Biochemist: The target is a thioredoxin-like fold domain-containing protein from unclassified Deltaproteobacteria, possibly just one domain of it. Our binder is a nanobody.

Target: MSIEIIILTAPGCTTCGQAKATVQKVVEQGRQEFPGLSYRTVDVAESPEIGTQYGVLSTPAIIINDTLAFRGVPKEKALIKKLESLCM

Starting nanobody: EVQLVESGGGLVQPGGSLRLSCAASGVTSRYIVSGWFRQAPGKGREFVATHLDIYGDGRTNYADSVKGRFTISRDNAGNSVYLQMNSLRAEDTAVYYCLFMTRRYDRSGMIYFYWGQGTQVTVSS

Here is the predicted structure of the unmutated complex.
């Protein structure tokens, strides 16, 4: 089962780098446990429609398999738990 | 805190023009993005135009369906954004919503999206 994580960012968002770093760390550490795990970053200023597509009201926001999963910087343990729930 | 009020909608014949206004209150001068979206009956909310305030160069983006007909602009002194709509077509019929993306006064470091209540634009013979 493939899991895609989308990190929504915006210019001037000072916590978006931390959100990316957290997701990157979890993806790197979980690649063997969650086969097919990937992530990408989307700037809502360059793709404004993506925020409305997922019902996002702030950045950073974390979309997992087309569903809004986190608002703000995710806690690493919460992100891991979310990924585990998708593989059950 | 932040409030957005759209105005200028109405009924117009095909080929006509309308100018929408969006006045913001409670927003600081540190806008990130302002813009317009629209929602036709039975459809999702779609992108129309944005003004990327954070880059300082007045960069704008438009949906392909409105390029050359619509122009987004800002009030230099205030918290207003405008949409000049020319050569209107029946497919432009929708509720138009303004959007501001901005930082709150708190130190969250997040960018928040604020939407207006919408103004109806109807293009009909």
């Amino acid at each position: 089962m493939s899991i895609e994580i989308i990190i929504l960012t915006a210019p001037g968002c000072t916590t978006c780098g931390q959100a990316k770093a957290t997701v990157q760390k979890v993806v790197e550490q979980g690649r063997q446990e969650f086969p097919g795990l990937s992530y990408r970053t989307v700037d809502v200023a360059e793709s404004p429609e993506i925020g409305t597509q997922y019902g996002v009201l702030s950045t950073p926001a974390i979309i997992i398999n087309d569903t809004l999963a986190f608002r703000g910087v995710p806690k690493e343990k919460a992100l891991i738990k979310k990924l585990e729930s998708l593989c059950m | 805190e932040v409030q957005l009020v759209e105005s200028g909608g109405g009924l117009v014949q095909p080929g006509g023009s309308l100018r929408l206004s969006c006045a913001a209150s409670g927003v600081t001068s540190r806008y990130i993005v302002s813009g317009w979206f629209r929602q036709a009956p039975g459809k999702g909310r779609e992108f129309v135009a944005t003004h990327l305030d954070i880059y300082g160069d007045g960069r704008t983006n438009y949906a392909d369906s409105v390029k050359g007909r619509f122009t987004i602009s800002r009030d230099n002194a205030g918290n207003s954004v405008y949409l000049q709509m020319n050569s209107l077509r029946a497919e432009d019929t929708a509720v138009y919503y303004c959007l501001f993306m901005t930082r709150r006064y708190d130190r969250s470091g997040m960018i928040y999206f604020y939407w207006g209540q919408g103004t109806q634009v109807t293009v009909s013979s």

Where is the site?

Structural biologist: Mostly on target loops, around Ala10 to Thr14, Val44 to Glu46 and Val56 to Pro60, plus helical residues including Pro48. Numbering is sequential along each chain, not an antibody scheme. The structures, and whether a swap strengthens, weakens or preserves binding, are computed rather than measured.

Biochemist: Rank leucine in place of the binder's Thr50, in CDR2, against the starting baseline.

Structural biologist: The variant is predicted to bind far more strongly and becomes the baseline. Threonine touches only target Pro48; leucine also reaches Ala45, and binder Val33 picks up target Pro11. A longer, nonpolar side chain probably covers this hydrophobic patch better.

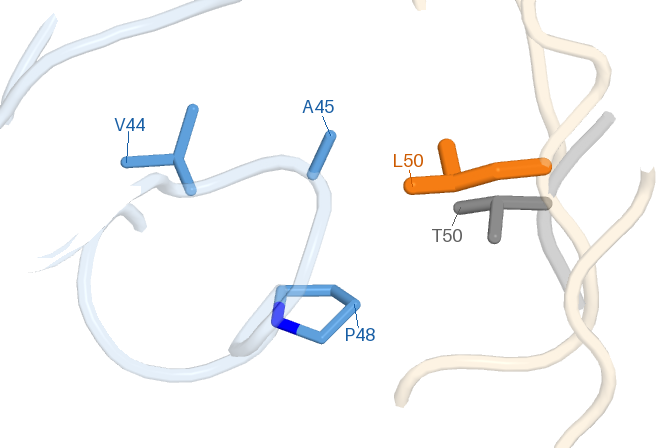
Leucine in place of Thr50 by target Val44, Ala45 and Pro48, with the old side chain gray, the new orange and the target blue. These views use one predicted model apiece and draw its polar contacts as dashes; a bond that most other predictions lack is treated as absent in the text.

Biochemist: Would you keep or drop tyrosine in place of CDR3's Phe113?

Structural biologist: Drop it; predicted binding suffers badly. Phenylalanine lies against target Val44 and Val56 through Thr59. Tyrosine keeps the backbone hydrogen bond to Leu57, but of those neighbors holds only Val44 and Leu57. The added hydroxyl seems to fit poorly.

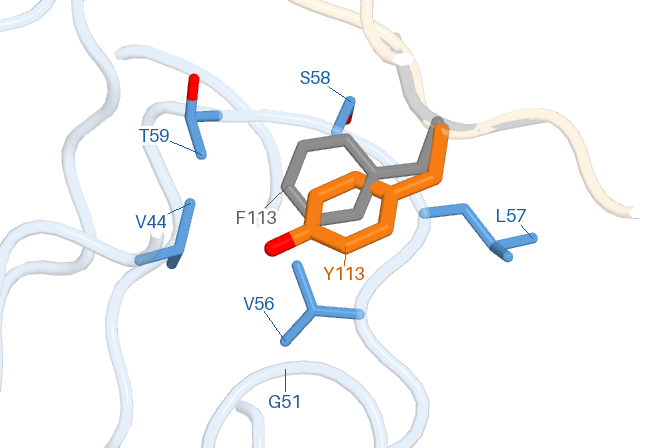
Tyrosine in place of Phe113 near target Val44 and Val56 through Thr59.

Biochemist: Would valine in place of neighboring Tyr112 beat the baseline?

Structural biologist: Probably not; it should fall far short. Tyrosine rests on target Ser58, whereas valine only grazes Leu57 and Ser58. Binder Gly109 also loses its backbone-to-backbone bond with target Thr15, and binder Met110 leaves target Thr59, so the ring may steady CDR3.

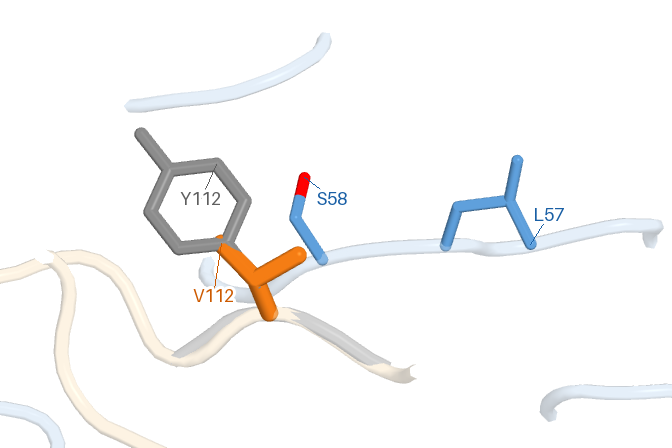
Valine in place of Tyr112 beside target Leu57 and Ser58.

Biochemist: Are proline in place of CDR1's Tyr31 and isoleucine in place of CDR2's Leu52 likely to be harmful?

Structural biologist: No, they're predicted to help, and both enter the baseline. Neither residue at 31 has a steady target contact. Leucine only brushes target Ala45, while isoleucine settles against Pro11 and Ala45. That nonpolar fit could explain the gain, though proline may contribute.

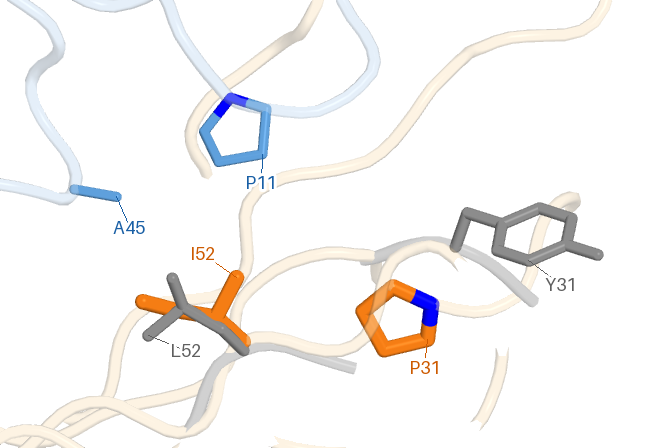
Isoleucine in place of Leu52 and proline in place of Tyr31, with target Pro11 and Ala45.

Biochemist: Before I order threonine in place of CDR3's Gly109 with isoleucine in place of Phe113, do they hurt?

Structural biologist: Yes, modelled binding suffers greatly. Glycine hydrogen-bonds to target Thr14 and Thr15; threonine holds only Thr15. Isoleucine gives up target Val56, Ser58 and Thr59, and framework contacts rearrange. Either swap could be responsible.

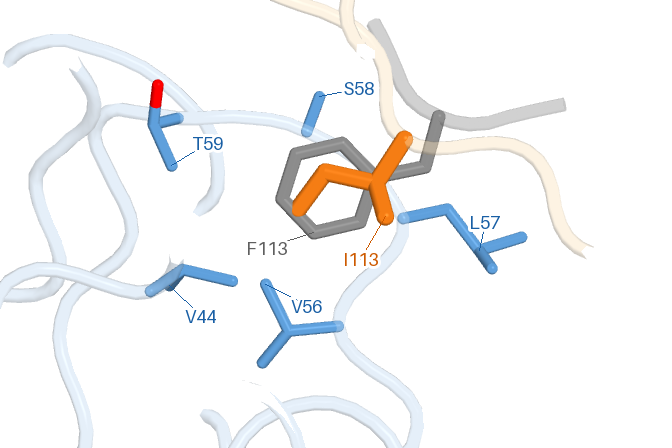
Isoleucine in place of Phe113 near target Val44 and Val56 through Thr59.

Biochemist: Tryptophan in place of CDR3's Ile111: gain, loss or wash?

Structural biologist: A large predicted loss. Isoleucine nestles against target Ala10, Gly12 and Cys13, its backbone bonded to Thr59. The variant has no reliable docked structure, so overcrowding is only an inference.

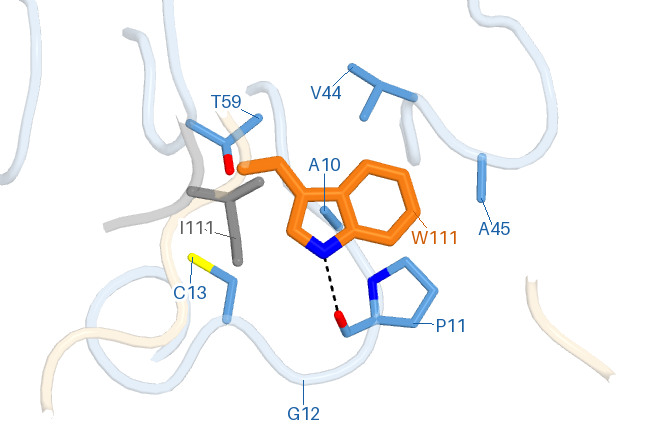
Tryptophan in place of Ile111 near target Ala10 through Cys13 and Thr59.

Biochemist: How does serine in place of CDR3's Arg103, with methionine in place of Phe113, rank?

Structural biologist: The baseline is predicted to bind more strongly. Serine lacks arginine's hydrogen bond to the target's Gly12 backbone. Methionine keeps target Val44, Val56 and Leu57 but misses Ser58 and Thr59, perhaps for want of a broad ring. Their effects can't be separated.

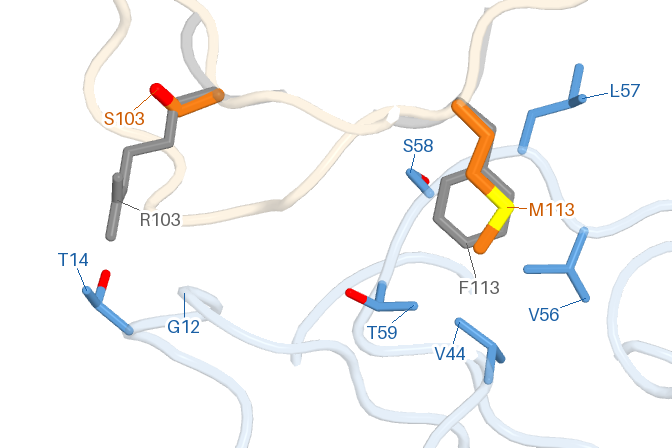
Serine in place of Arg103 and methionine in place of Phe113, with target Gly12, Val44 and Val56 through Thr59.

Biochemist: Keep or drop leucine in place of CDR2's Ile54, with asparagine in place of Gly109?

Structural biologist: Drop them; computed binding falls. Position 54 shifts from target Pro11 to Gly12. Asparagine, like threonine, holds target Thr15 but loses Thr14, hinting that this close backbone approach suits glycine.

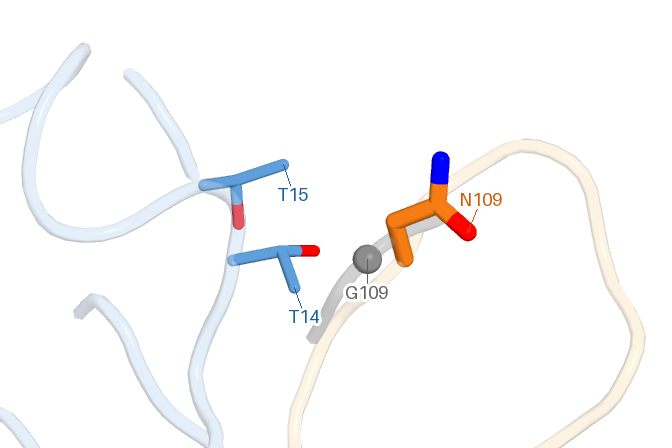
Asparagine in place of Gly109 beside target Thr14 and Thr15.

Biochemist: Would tyrosine in place of Phe113 beat the present baseline?

Structural biologist: Probably not; it's predicted to fall short again. This time it holds target Val56 and Leu57 but loses Val44, Ser58 and Thr59. In both backgrounds it covers less than phenylalanine.

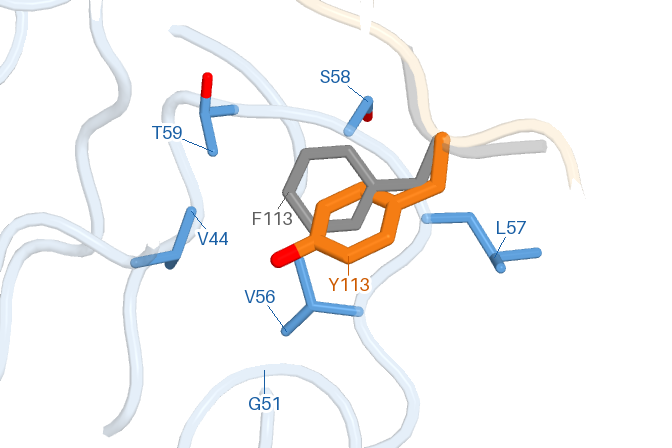
Tyrosine in place of Phe113 by target Val44 and Val56 through Thr59.

Biochemist: Is leucine in place of Arg103, with arginine in place of Tyr112, likely harmful?

Structural biologist: Yes, very harmful by prediction. The original side chains contact target Gly12 and Ser58 respectively, but the variant can't be placed confidently, so contacts don't explain the loss.

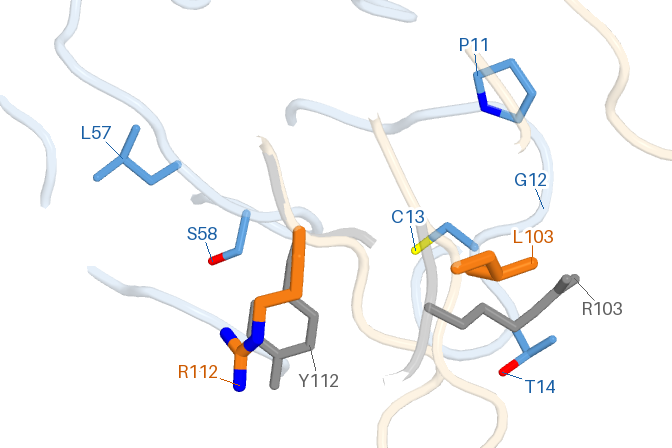
Leucine in place of Arg103 and arginine in place of Tyr112, overlaid on the baseline pose near target Gly12 and Ser58.

Biochemist: Does phenylalanine in place of Met101, with glutamine in place of Met110, both in CDR3, hurt binding?

Structural biologist: Yes, severely in the model. Phenylalanine adds target Ala10 and Ala45 to the existing Val44 contact. Glutamine keeps target Thr59 and hydrogen-bonds to Ser58, but loses Gly72. Meanwhile framework Phe37 and Phe47 release target Thr52 and Glu49 respectively. The new contacts may come at the expense of overall seating.

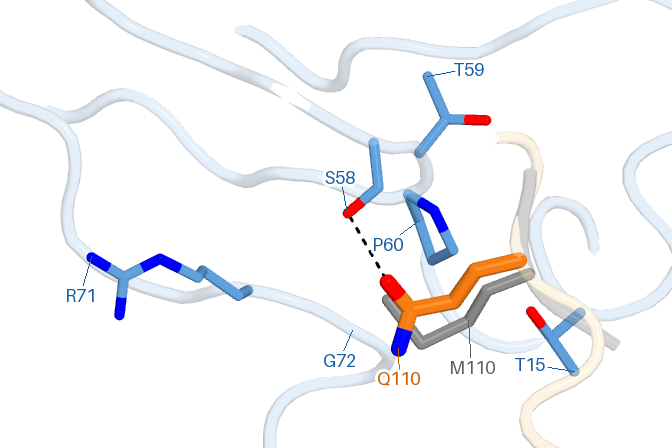
Glutamine in place of Met110 near target Ser58, Thr59 and Gly72.

Biochemist: Quick check on serine in place of CDR3's Thr102?

Structural biologist: A predicted wash, so threonine stays. Neither makes steady contact with the target, so the missing methyl probably matters little.

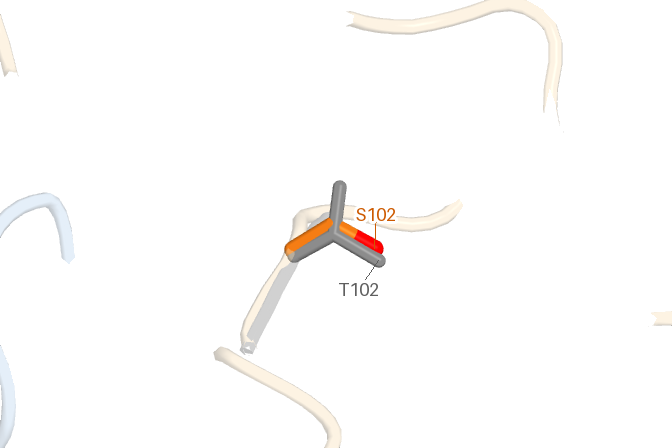
Serine in place of Thr102, with no target residue near enough to draw.

Biochemist: Rank phenylalanine in place of Leu50, with glutamine in place of Ile111.

Structural biologist: The baseline is expected to be far stronger. No dependable pose emerges. Bulk beside target Ala45 and Pro48, or polarity beside Ala10 and Cys13, might be the trouble.

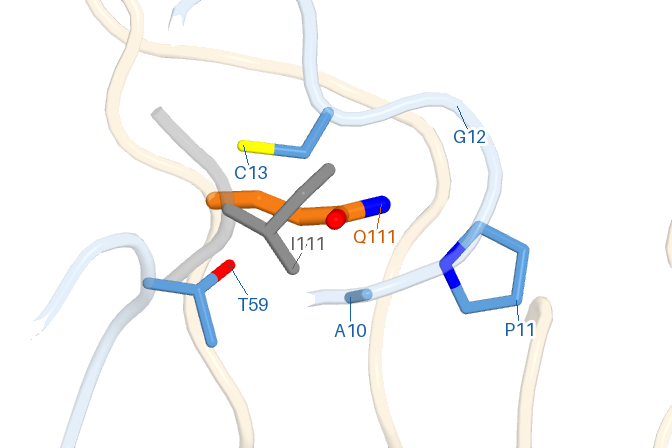
Glutamine in place of Ile111 near target Ala10 through Cys13 and Thr59.

Biochemist: Keep or drop valine in place of Leu50, with leucine in place of Tyr112?

Structural biologist: Drop them; predicted binding falls steeply. The pose is again uncertain. Both swaps shorten side chains, possibly leaving gaps at target Ala45 and Ser58.

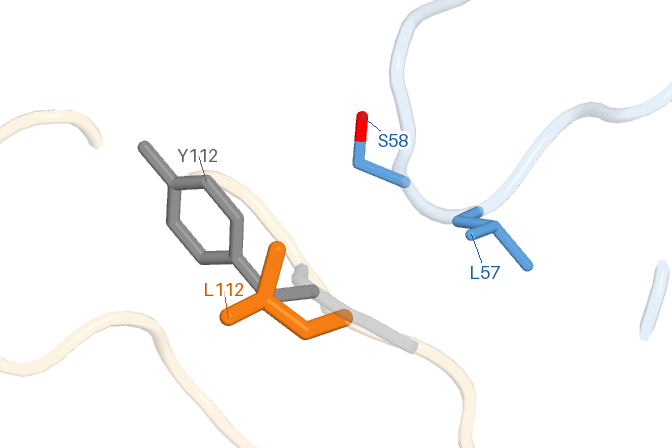
Leucine in place of Tyr112 beside target Leu57 and Ser58.

Biochemist: Would isoleucine in place of CDR1's Val33, with aspartate in place of Phe113, beat the baseline?

Structural biologist: Probably not; it's modelled as weaker. Position 33 trades target Pro11 for Ala45. Aspartate holds only target Leu57, and although other binder residues close in on that leucine, binder Gly109 loses a bond to target Thr14. A short, charged group seems a poor substitute for the ring.

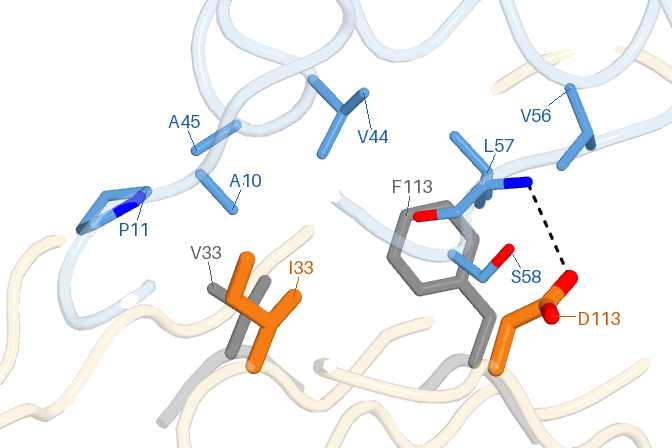
Isoleucine in place of Val33 and aspartate in place of Phe113, with target Pro11, Ala45 and Leu57.

Biochemist: Are proline in place of CDR1's Ile32 and proline in place of Arg103 likely to be harmful?

Structural biologist: No, they're predicted to help, and both join the baseline. The contacts don't explain it: position 32 still touches target Pro11, the bond to target Gly12 disappears, and framework contacts with target Glu49 thin out. Proline restricts the backbone, so the loops might be better preorganized.

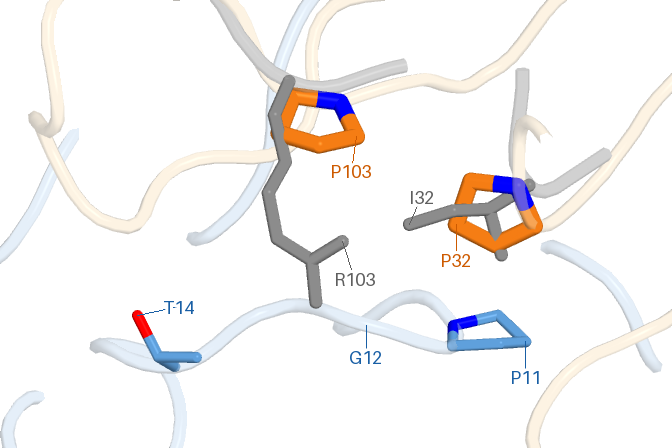
Prolines in place of Ile32 and Arg103 near target Pro11, Gly12 and Thr14.

Biochemist: Before I order threonine in place of Leu50 with serine in place of Pro103, do they hurt?

Structural biologist: Yes, computed binding weakens. Threonine keeps target Pro48 but loses Ala45, and framework Asn61 loses its hydrogen bond to that alanine's backbone. Neither residue at 103 has steady target contact. This fits leucine's earlier advantage, though serine may contribute.

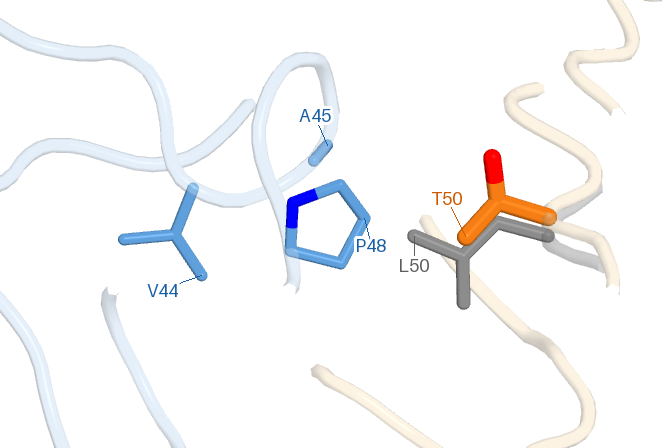
Threonine in place of Leu50 by target Val44, Ala45 and Pro48.

Biochemist: Tyrosine in place of Ile111: gain, loss or wash?

Structural biologist: A large predicted loss. Tyrosine retains isoleucine's contacts and adds a hydrogen bond to the target's Pro11 backbone, but binder Gly109 loses its backbone-to-backbone bonds with target Thr14 and Thr15. The ring may push the loop out of position.

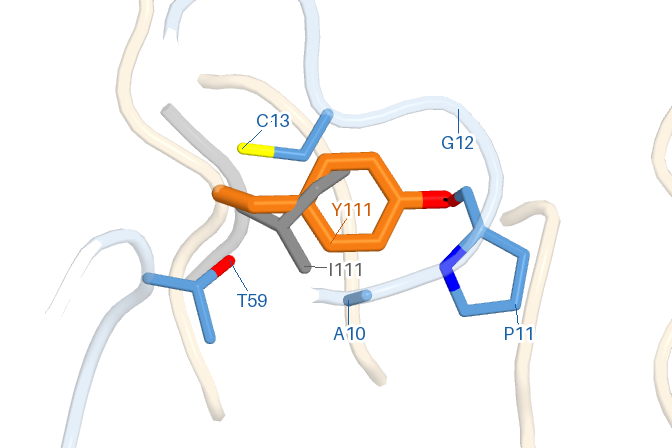
Tyrosine in place of Ile111 near target Ala10 through Cys13 and Thr59.

Biochemist: Which design comes out best overall?

Structural biologist: The one carrying Pro31, Pro32, Leu50, Ile52 and Pro103. It has a confidently modelled interface and is predicted to bind far better than the start.

Final nanobody: EVQLVESGGGLVQPGGSLRLSCAASGVTSRPPVSGWFRQAPGKGREFVALHIDIYGDGRTNYADSVKGRFTISRDNAGNSVYLQMNSLRAEDTAVYYCLFMTPRYDRSGMIYFYWGQGTQVTVSS

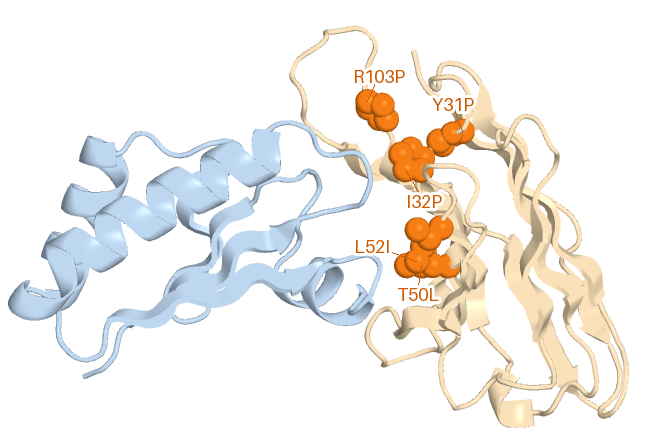
The final complex, with the target pale blue, the binder pale orange and changed side chains as orange spheres.

Biochemist: So what does this target want?

Structural biologist: The predictions favor medium-sized nonpolar side chains over target Pro11, Ala45 and Pro48, notably binder Leu50 and probably Ile52. Framework Phe37, Phe47 and Trp115 cover the adjoining helix, and binder Arg59 forms a salt bridge with target Glu46.

In CDR3, they favor glycine at 109, compact isoleucine at 111, tyrosine at 112 and phenylalanine at 113, preserving backbone bonds to target Thr14, Thr15, Leu57 and Thr59. The CDR prolines are supported only in their combinations. They argue against large rings at 111, a small side chain at 112, a ring hydroxyl at 113, and new contacts that cost existing backbone pairing.